# Side-chain swaps in an antibody Fv against a Streptomyces DUF6292 family protein

Target, the DUF6292 family protein: MTELPHDAYMSLVRDELESVGVAPRQWWTEAGDVLEAVLEFARDSVSGDAWPQGVYLGWDQDRGWALYEPGGGGLADESPLGRTVGGYAHPREVALICAHQLRHGTEPEPGPVGALPPWDGGDAVFEAVTSWAAQL

Starting Fv, numbered sequentially along each chain: VH: QVQLQESGPGLVKPSETLSLTCSISGVSIFFNRLSWIRQSPGKGLEWIGYIMVFGRTSYNPSLKSRLTISVDTSKNQFSLKITSVTAADTAVYYCASRPMRSSYESDYWGQGTPVTVSS VL: EIVLTQSPATLSVSPGGRASLSCRASQSVFDFLSWYQQKPGQAPRLVIYGASNRATDISPRFSGSRSGTDFNLTISRMQSGDFAVYFCQQYLRYPYTFGQGTKLEIK

Folding the sequences together gives this model.
Amino acid sequence: MTELPHDAYMSLVRDELESVGVAPRQWWTEAGDVLEAVLEFARDSVSGDAWPQGVYLGWDQDRGWALYEPGGGGLADESPLGRTVGGYAHPREVALICAHQLRHGTEPEPGPVGALPPWDGGDAVFEAVTSWAAQL
Amino acid sequence: QVQLQESGPGLVKPSETLSLTCSISGVSIFFNRLSWIRQSPGKGLEWIGYIMVFGRTSYNPSLKSRLTISVDTSKNQFSLKITSVTAADTAVYYCASRPMRSSYESDYWGQGTPVTVSS
Amino acid sequence: EIVLTQSPATLSVSPGGRASLSCRASQSVFDFLSWYQQKPGQAPRLVIYGASNRATDISPRFSGSRSGTDFNLTISRMQSGDFAVYFCQQYLRYPYTFGQGTKLEIK
């Protein structure tokens, strides 16, 4: 199967989520109108008080990172991932903020994530994603 | 066992609204693209659109202005509405569920329901 | 919109024979192409996904291949249940599109 331009980035995020103790149970990448991904967590990684219907980490090339709670019969409710997490943010930053929000909900906001290991792949991912979209 | 089944009127008058419902069992409504496809006499298959419970819809641009796809997770159902129908909307309508890319070895289709647009 | 052009429109094959059906995409769809089989009065059935992978419970007599934007479905040792209409479908970019079909009939 052809590798999608965001597959490697999503794999890095999945690996960082595992390293911070909230490994996804399943995850997918897709093409379509936009490139997208979804990561599903085990129920014991997610606070039932904060997320009574569960929660999924989602990404698409236009909206970037967000959390999605299944609604009561309709589309899932979207919550932002942190305040300033970019759509091509450092994978460990995404994972740390996500792990905090899985435990606590959107309030209180996570504190600063601190020093991050070197990673500068965001521009390369953005370029790969935008080059893919231009071909379509 | 996975089952999808279309239901709705088989005859619709021109200018009225075509409305169909697909009932789903045996597969998660949350992790699949829930699609409508139609097949008209003498024409091939035409993809109408999809909905995903956790956020995305996409509609065929040729139908977009007349088209609504909705989901009701409490009933394990999703629906199709096409307004202002004409004879060109006469077709067999299928609902389908397509797993996400990593589980794509199968997809599931309803039996199809014929809809005729006629006076 | 990505146009899929199938050829031939009709293919006659003797039982036990070999069929080769063609689908050409108007632009690259990579491997995001499926083949469906449809018999009268039935919904399409997935045969091949990802250009070359057999769907669940599909006989190894079915094989798919890709060369650039050209895709082929090959059916060896044709059986009575294989005579049907076959459609290719791309699932790379919305709107998803289908080819117009190839009718595979008994010679």

All structures and binding effects here, however plausible, are computed predictions rather than measurements.

## VH p.Arg98Lys/p.Ser102Leu

According to the structural model, VH p.Arg98Lys/p.Ser102Leu decreases binding. In the starting CDR-H3, Arg98 has no stable partner and Ser102 grazes target Trp27 and Trp28. The mutant cannot be placed reliably, so contacts do not explain the loss. The starting Fv remains the template.

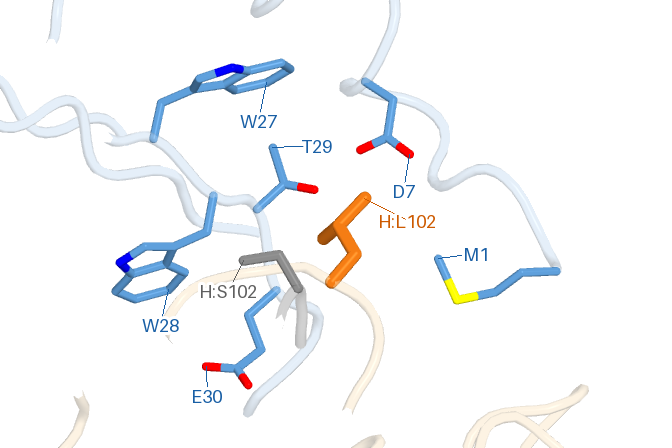
VH p.Ser102Leu near target Trp27, Trp28 and Thr29, with the old side chain gray, the new one orange and target residues blue. Each close-up shows one of several predicted models, with close polar atoms joined by dashes; the description keeps to bonds found in a majority of the models.

## VH p.Arg101Ser/p.Tyr104Arg and VL p.Tyr94Thr

VH p.Arg101Ser/p.Tyr104Arg with VL p.Tyr94Thr leaves the Fv a stronger predicted binder. In CDR-H3, Ser101 gives up arginine's contacts with target Leu4, Asp7, Thr29 and Glu30, while Arg104 makes a salt bridge to Glu30 that tyrosine could not. In CDR-L3, Tyr94 rested on target Gly32 and Asp33; Thr94 both packs against Asp33 and hydrogen-bonds to it.

Better-placed partners for these acidic residues may explain the gain, though no swap is isolated. This mutant becomes the template.

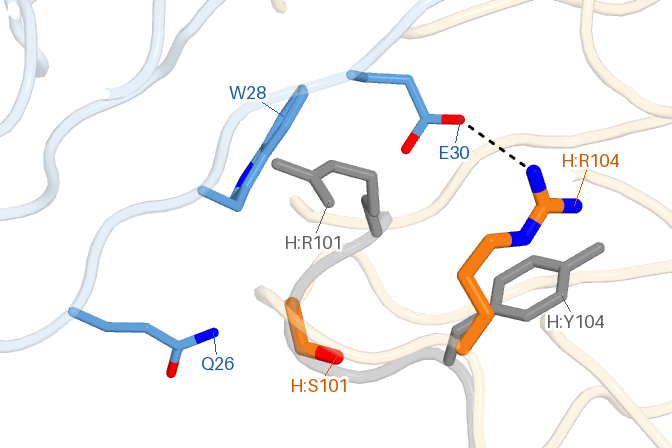
VH p.Arg101Ser/p.Tyr104Arg with target Gln26, Trp28 and Glu30, the old binder overlaid on the new pose.

## VH p.Arg98Asp and VL p.Leu92Phe/p.Tyr96Leu

In the presence of VH p.Arg98Asp and VL p.Leu92Phe/p.Tyr96Leu, predicted binding appears greatly diminished. In the template, VH Arg98 now pairs with target Glu30. In CDR-L3, Leu92 lies against target Trp132 and Leu136, and Tyr96 skims Ala31 and Gly32. No dependable pose emerges, but aspartate facing Glu30 would plausibly be repelled. The template stays.

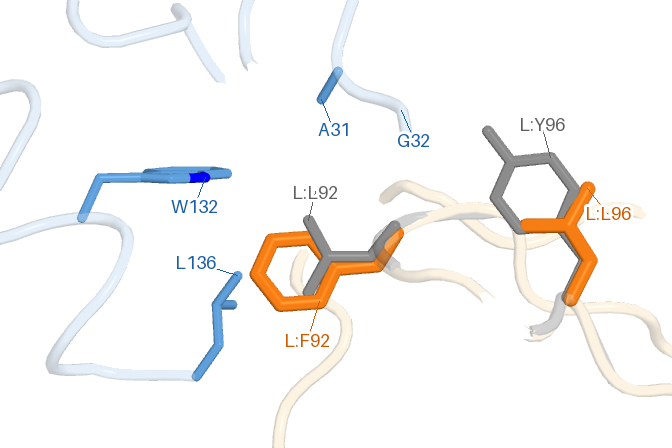
VL p.Leu92Phe/p.Tyr96Leu with target Ala31, Gly32, Trp132 and Leu136, the mutant overlaid on the earlier pose.

## VH p.Val53Ser/p.Met100Arg and VL p.Thr94Arg

Against the template, VH p.Val53Ser/p.Met100Arg with VL p.Thr94Arg loses heavily on predicted affinity. The swaps alter CDR-H2 Val53 on target Ala76, CDR-H3 Met100 on target Trp28, and CDR-L3 Thr94 on target Asp33. Losing nonpolar packing may contribute, but the mutant's pose is too uncertain to tell.

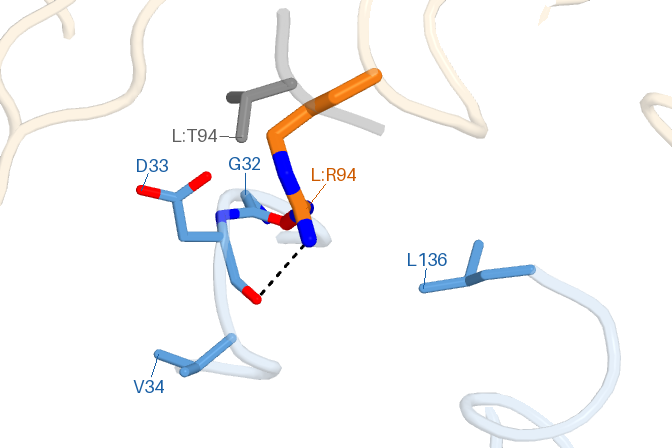
VL p.Thr94Arg near target Gly32, Asp33 and Val34.

## VH p.Arg98Lys

The computed verdict on VH p.Arg98Lys alone is reduced binding. Lysine keeps the salt bridge to target Glu30, and VL Arg93 even gains a hydrogen bond to the backbone of target Leu136. These contacts do not account for the drop; arginine's broad guanidinium group may simply suit the carboxylate better. Arg98 stays.

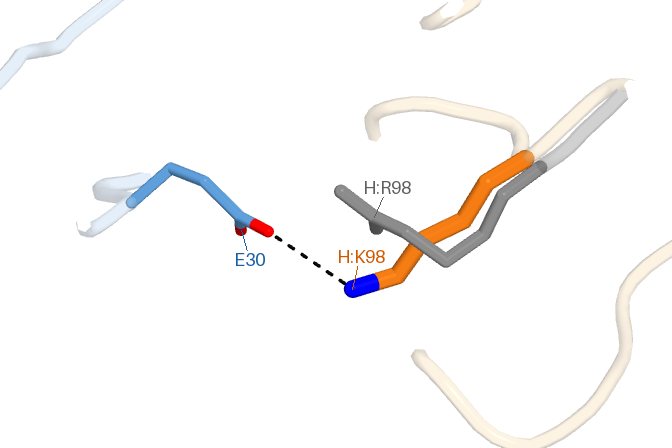
VH p.Arg98Lys beside target Glu30.

## VH p.Tyr50Lys/p.Arg56Lys and VL p.Phe30Val

Swap in VH p.Tyr50Lys/p.Arg56Lys and VL p.Phe30Val, and the Fv ends up a much weaker predicted binder. In the template's CDR-H2, Tyr50 hydrogen-bonds to the backbone of target Asp33, and Arg56 bridges to Asp60 and Asp62. CDR-L1 Phe30 covers target Thr2 and Trp132, a surface valine may be too small to span. Without a credible pose, the cause stays open.

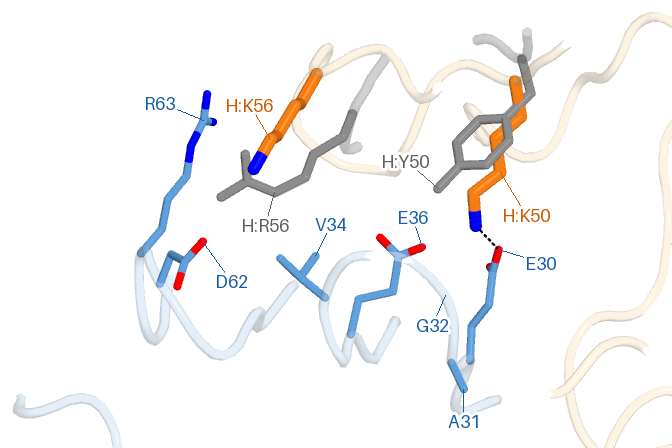
VH p.Tyr50Lys/p.Arg56Lys near target Gly32, Val34, Glu36, Asp62 and Arg63.

## VH p.Phe30Leu/p.Ser102Asn

According to the structural model, VH p.Phe30Leu/p.Ser102Asn increases binding. CDR-H1 Leu30 touches target Pro70 more lightly than phenylalanine did. In CDR-H3, where serine only brushed target Trp28, Asn102 packs against it and hydrogen-bonds to the Thr29 backbone. The amide's extra reach is a plausible cause, though untested alone. Both swaps enter the template.

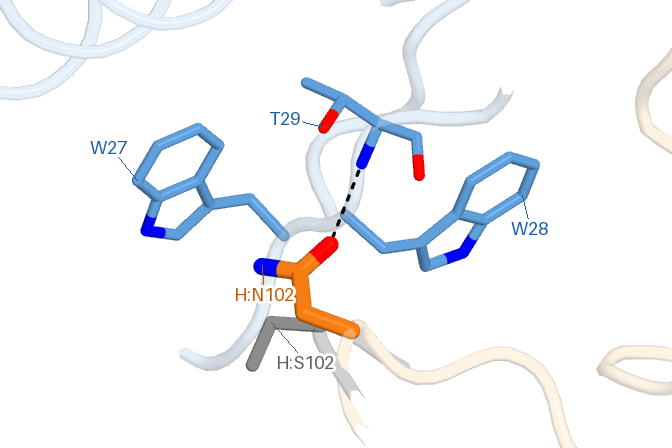
VH p.Ser102Asn beside target Trp27, Trp28 and Thr29.

## VH p.Phe31Tyr/p.Arg56Leu and VL p.Tyr91Gln

VH p.Phe31Tyr/p.Arg56Leu with VL p.Tyr91Gln leaves the Fv a far weaker predicted binder. VH Leu56 forfeits the salt bridges to target Asp60 and Asp62. CDR-H1 Tyr31 keeps target Glu40 but loses Tyr56, while CDR-L3 position 91 grazes target Ala31 either way. Removing a positive charge from an acidic patch is a likely contributor.

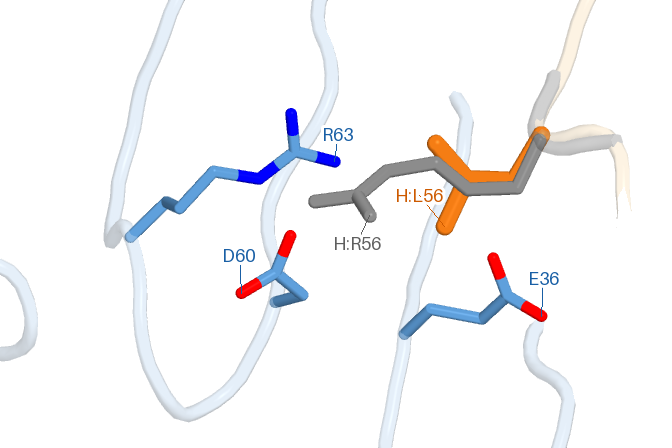
VH p.Arg56Leu with target Glu36, Asp60 and Arg63, the old binder overlaid on the new pose.

## VH p.Tyr50Trp/p.Arg56Gln and VL p.Tyr91Asp

In the presence of VH p.Tyr50Trp/p.Arg56Gln and VL p.Tyr91Asp, modelled binding appears diminished. VH Gln56 hydrogen-bonds to target Asp60 but cannot form salt bridges. VH Trp50 makes only glancing contact, as tyrosine does in this template. VL Asp91 has no steady partner, and VL Tyr96 loses its bond to the backbone of target Ala31. Neutral polarity may only partly replace Arg56, which is kept.

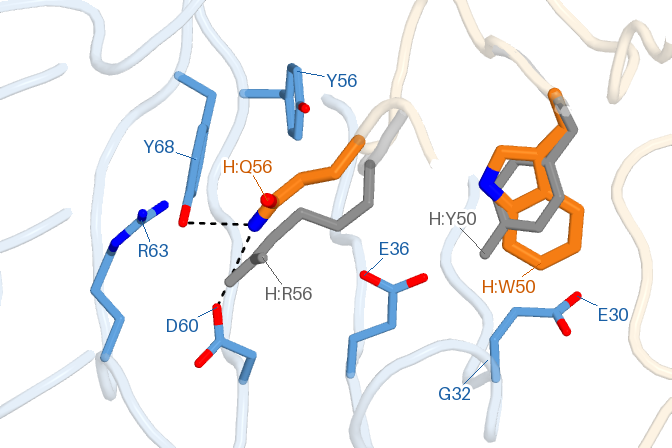
VH p.Tyr50Trp/p.Arg56Gln near target Gly32, Glu36, Asp60 and Arg63, the old binder overlaid on the new pose.

## VH p.Met52Asn

Against the template, VH p.Met52Asn wins on predicted affinity. This CDR-H2 methionine only skimmed target Trp28, Glu36 and Leu75, whereas asparagine hydrogen-bonds to Glu36. Its neighbours adjust: VH Tyr50 bonds to the target Asp33 backbone, VH Phe54 settles on Glu36, and the VH Val53 backbone switches from target Ala76 to Tyr56.

A short hydrogen-bond donor seems to suit this carboxylate better than a flexible, nonpolar chain. Asn52 joins the template.

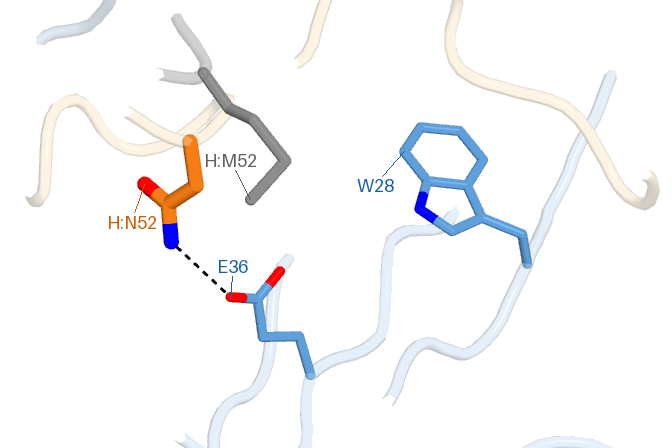
VH p.Met52Asn beside target Trp28 and Glu36.

## VH p.Tyr50Leu/p.Asn102Leu

The computed verdict on VH p.Tyr50Leu/p.Asn102Leu is reduced binding. Leu50, lacking a hydroxyl, loses the bond to the target Asp33 backbone, which may explain the decline. Leu102 merely brushes target Trp27 and Trp28, as Asn102 now does, so its hydrophobicity buys no evident packing.

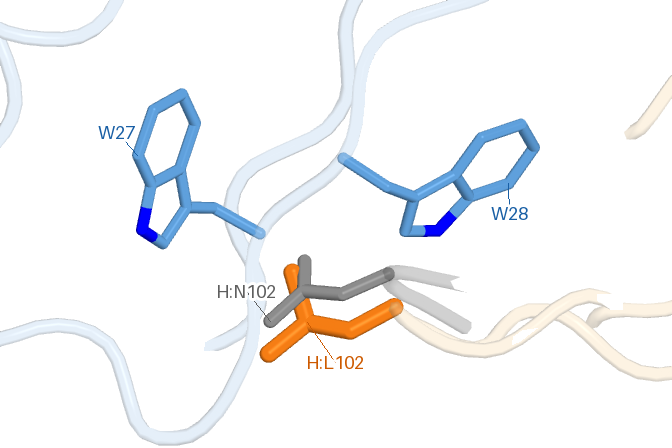
VH p.Asn102Leu beside target Trp27 and Trp28.

## VH p.Ser101Thr

Swap in VH p.Ser101Thr and the Fv is predicted to bind much like the template. Serine grazes target Gln26 and Trp28, and threonine grazes only Trp28. The added methyl apparently finds little to do, and Ser101 stays.

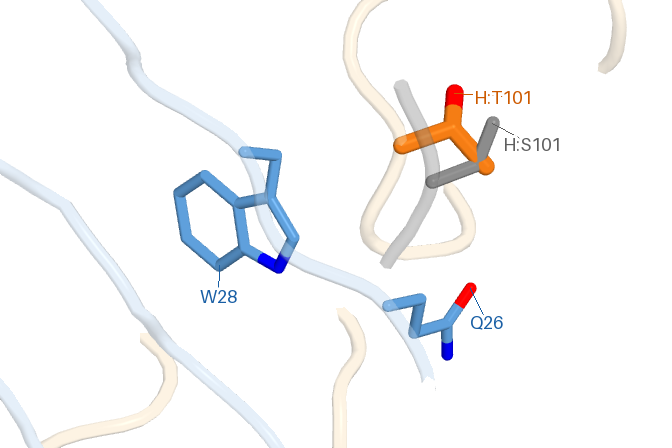
VH p.Ser101Thr beside target Gln26 and Trp28.

## VH p.Leu34Phe/p.Gly55Trp and VL p.Phe32Trp

According to the structural model, VH p.Leu34Phe/p.Gly55Trp with VL p.Phe32Trp decreases binding. CDR-H1 position 34 has no stable target contact either way. CDR-H2 Trp55 packs against target Leu75 and Ala76, but VH framework Val71 loses Leu75. CDR-L1 Trp32 keeps target Leu4 and trades Thr2 for Met1. The new contacts leave the loss unexplained, although bulkier residues could strain the loops.

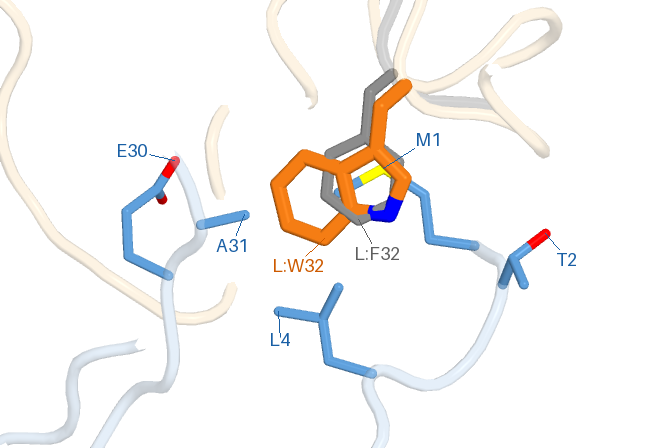
VL p.Phe32Trp near target Met1, Thr2 and Leu4.

## VH p.Asn102Ser and VL p.Thr94Arg

VH p.Asn102Ser with VL p.Thr94Arg leaves the Fv a much weaker predicted binder. VL Arg94 replaces threonine's hydrogen bond to target Asp33 with a salt bridge, and VH Phe54 loses target Glu36. VH Ser102 stays in light contact with target Trp27 and Trp28. Both mutants carrying Arg94 fare badly, hinting that it is too long here, though neither isolates it.

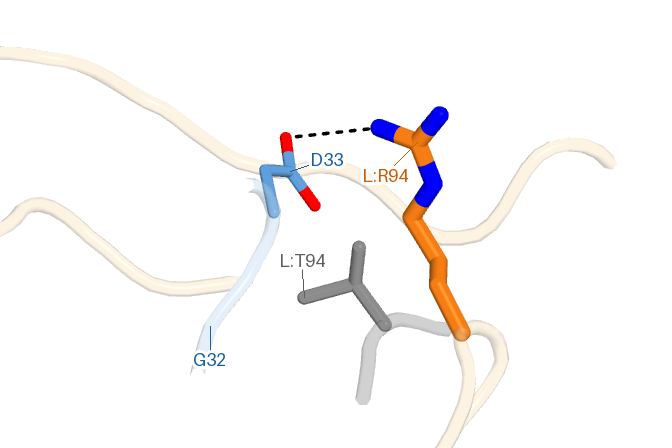
VL p.Thr94Arg beside target Gly32 and Asp33.

## VH p.Leu30Ile

In the presence of VH p.Leu30Ile, predicted binding appears essentially unaffected. Leucine now packs against target Pro70, and isoleucine does likewise, suggesting that the branch position matters little. Leu30 stays.

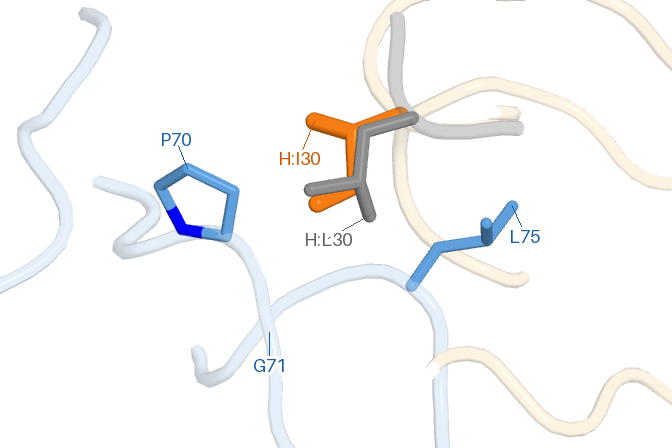
VH p.Leu30Ile near target Pro70, Gly71 and Leu75.

## VH p.Ser58Lys

Against the template, VH p.Ser58Lys roughly ties on predicted affinity. This CDR-H2 lysine turns a faint contact with target Asp33 into a salt bridge, but VH Tyr50 loses its bond to that residue's backbone. The effects may cancel, and Ser58 stays.

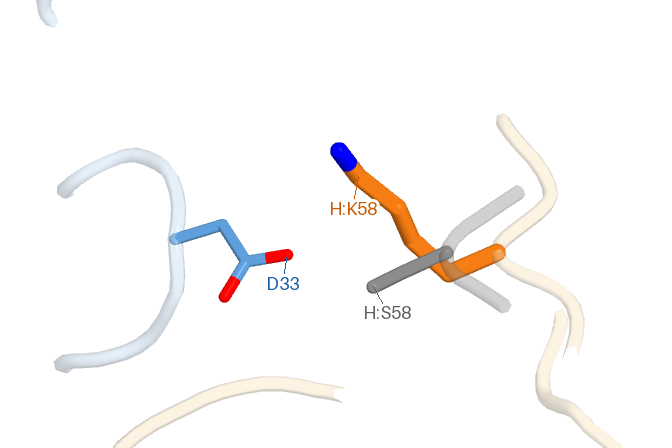
VH p.Ser58Lys beside target Asp33.

## VL p.Phe32Ser/p.Leu92His/p.Thr94Ser

The computed verdict on VL p.Phe32Ser/p.Leu92His/p.Thr94Ser is reduced binding. Ser32 loses the ring's contacts with target Thr2 and Leu4. His92 keeps target Trp132 but not Leu136, and Ser94 still bonds to target Asp33 without packing against it. Each swap sheds nonpolar contact, a plausible shared cause. The template stays.

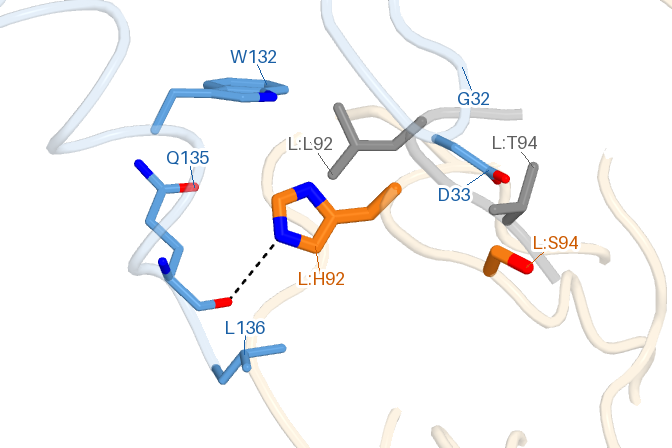
VL p.Leu92His/p.Thr94Ser near target Asp33, Trp132 and Leu136.

## The resulting Fv

The best design carries VH p.Phe30Leu/p.Met52Asn/p.Arg101Ser/p.Ser102Asn/p.Tyr104Arg and VL p.Tyr94Thr. It has a confidently modelled interface and is predicted to bind far better than the starting Fv.

Its sequence: VH: QVQLQESGPGLVKPSETLSLTCSISGVSILFNRLSWIRQSPGKGLEWIGYINVFGRTSYNPSLKSRLTISVDTSKNQFSLKITSVTAADTAVYYCASRPMSNSRESDYWGQGTPVTVSS VL: EIVLTQSPATLSVSPGGRASLSCRASQSVFDFLSWYQQKPGQAPRLVIYGASNRATDISPRFSGSRSGTDFNLTISRMQSGDFAVYFCQQYLRTPYTFGQGTKLEIK

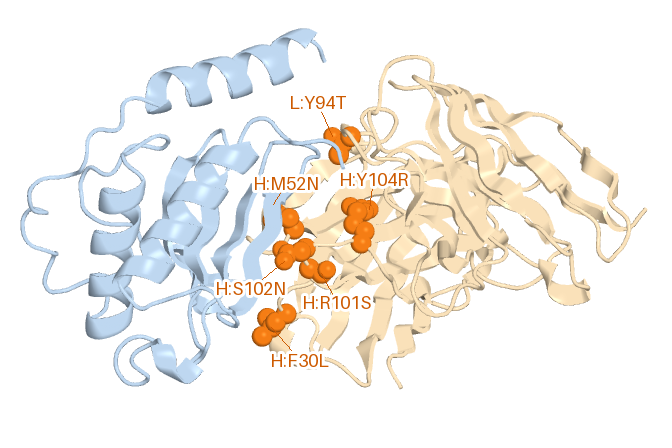
The final complex, target pale blue and binder pale orange, with side chains that differ from the start as orange spheres.

## What this target wants

The predictions favor well-placed partners for the target's acidic residues. Target Glu30 pairs with VH Arg33, Arg98 and Arg104, and lysine is a poorer substitute at 98. Target Glu36 takes VH Arg33 and the short amide of VH Asn52, while target Asp60 takes VH Arg56. At target Asp33, the favored pairing is compact VL Thr94, with VH Tyr50 bonding to the backbone.

Around these, the models favor nonpolar packing. VH Phe31 and Phe54 meet target Tyr56, VH Met100 covers Trp28, and leucine or isoleucine at VH 30 meets Pro70. VL Phe30 and Phe32 cover the target's N-terminal residues, while VL Leu92 lies on Trp132 and Leu136.

The predictions argue against acid at VH 98, neutral residues at VH 56, arginine at VL 94 and small or polar replacements for the VL packing residues, although these warnings rest on combined swaps. An added salt bridge or a larger ring does not by itself improve predicted binding.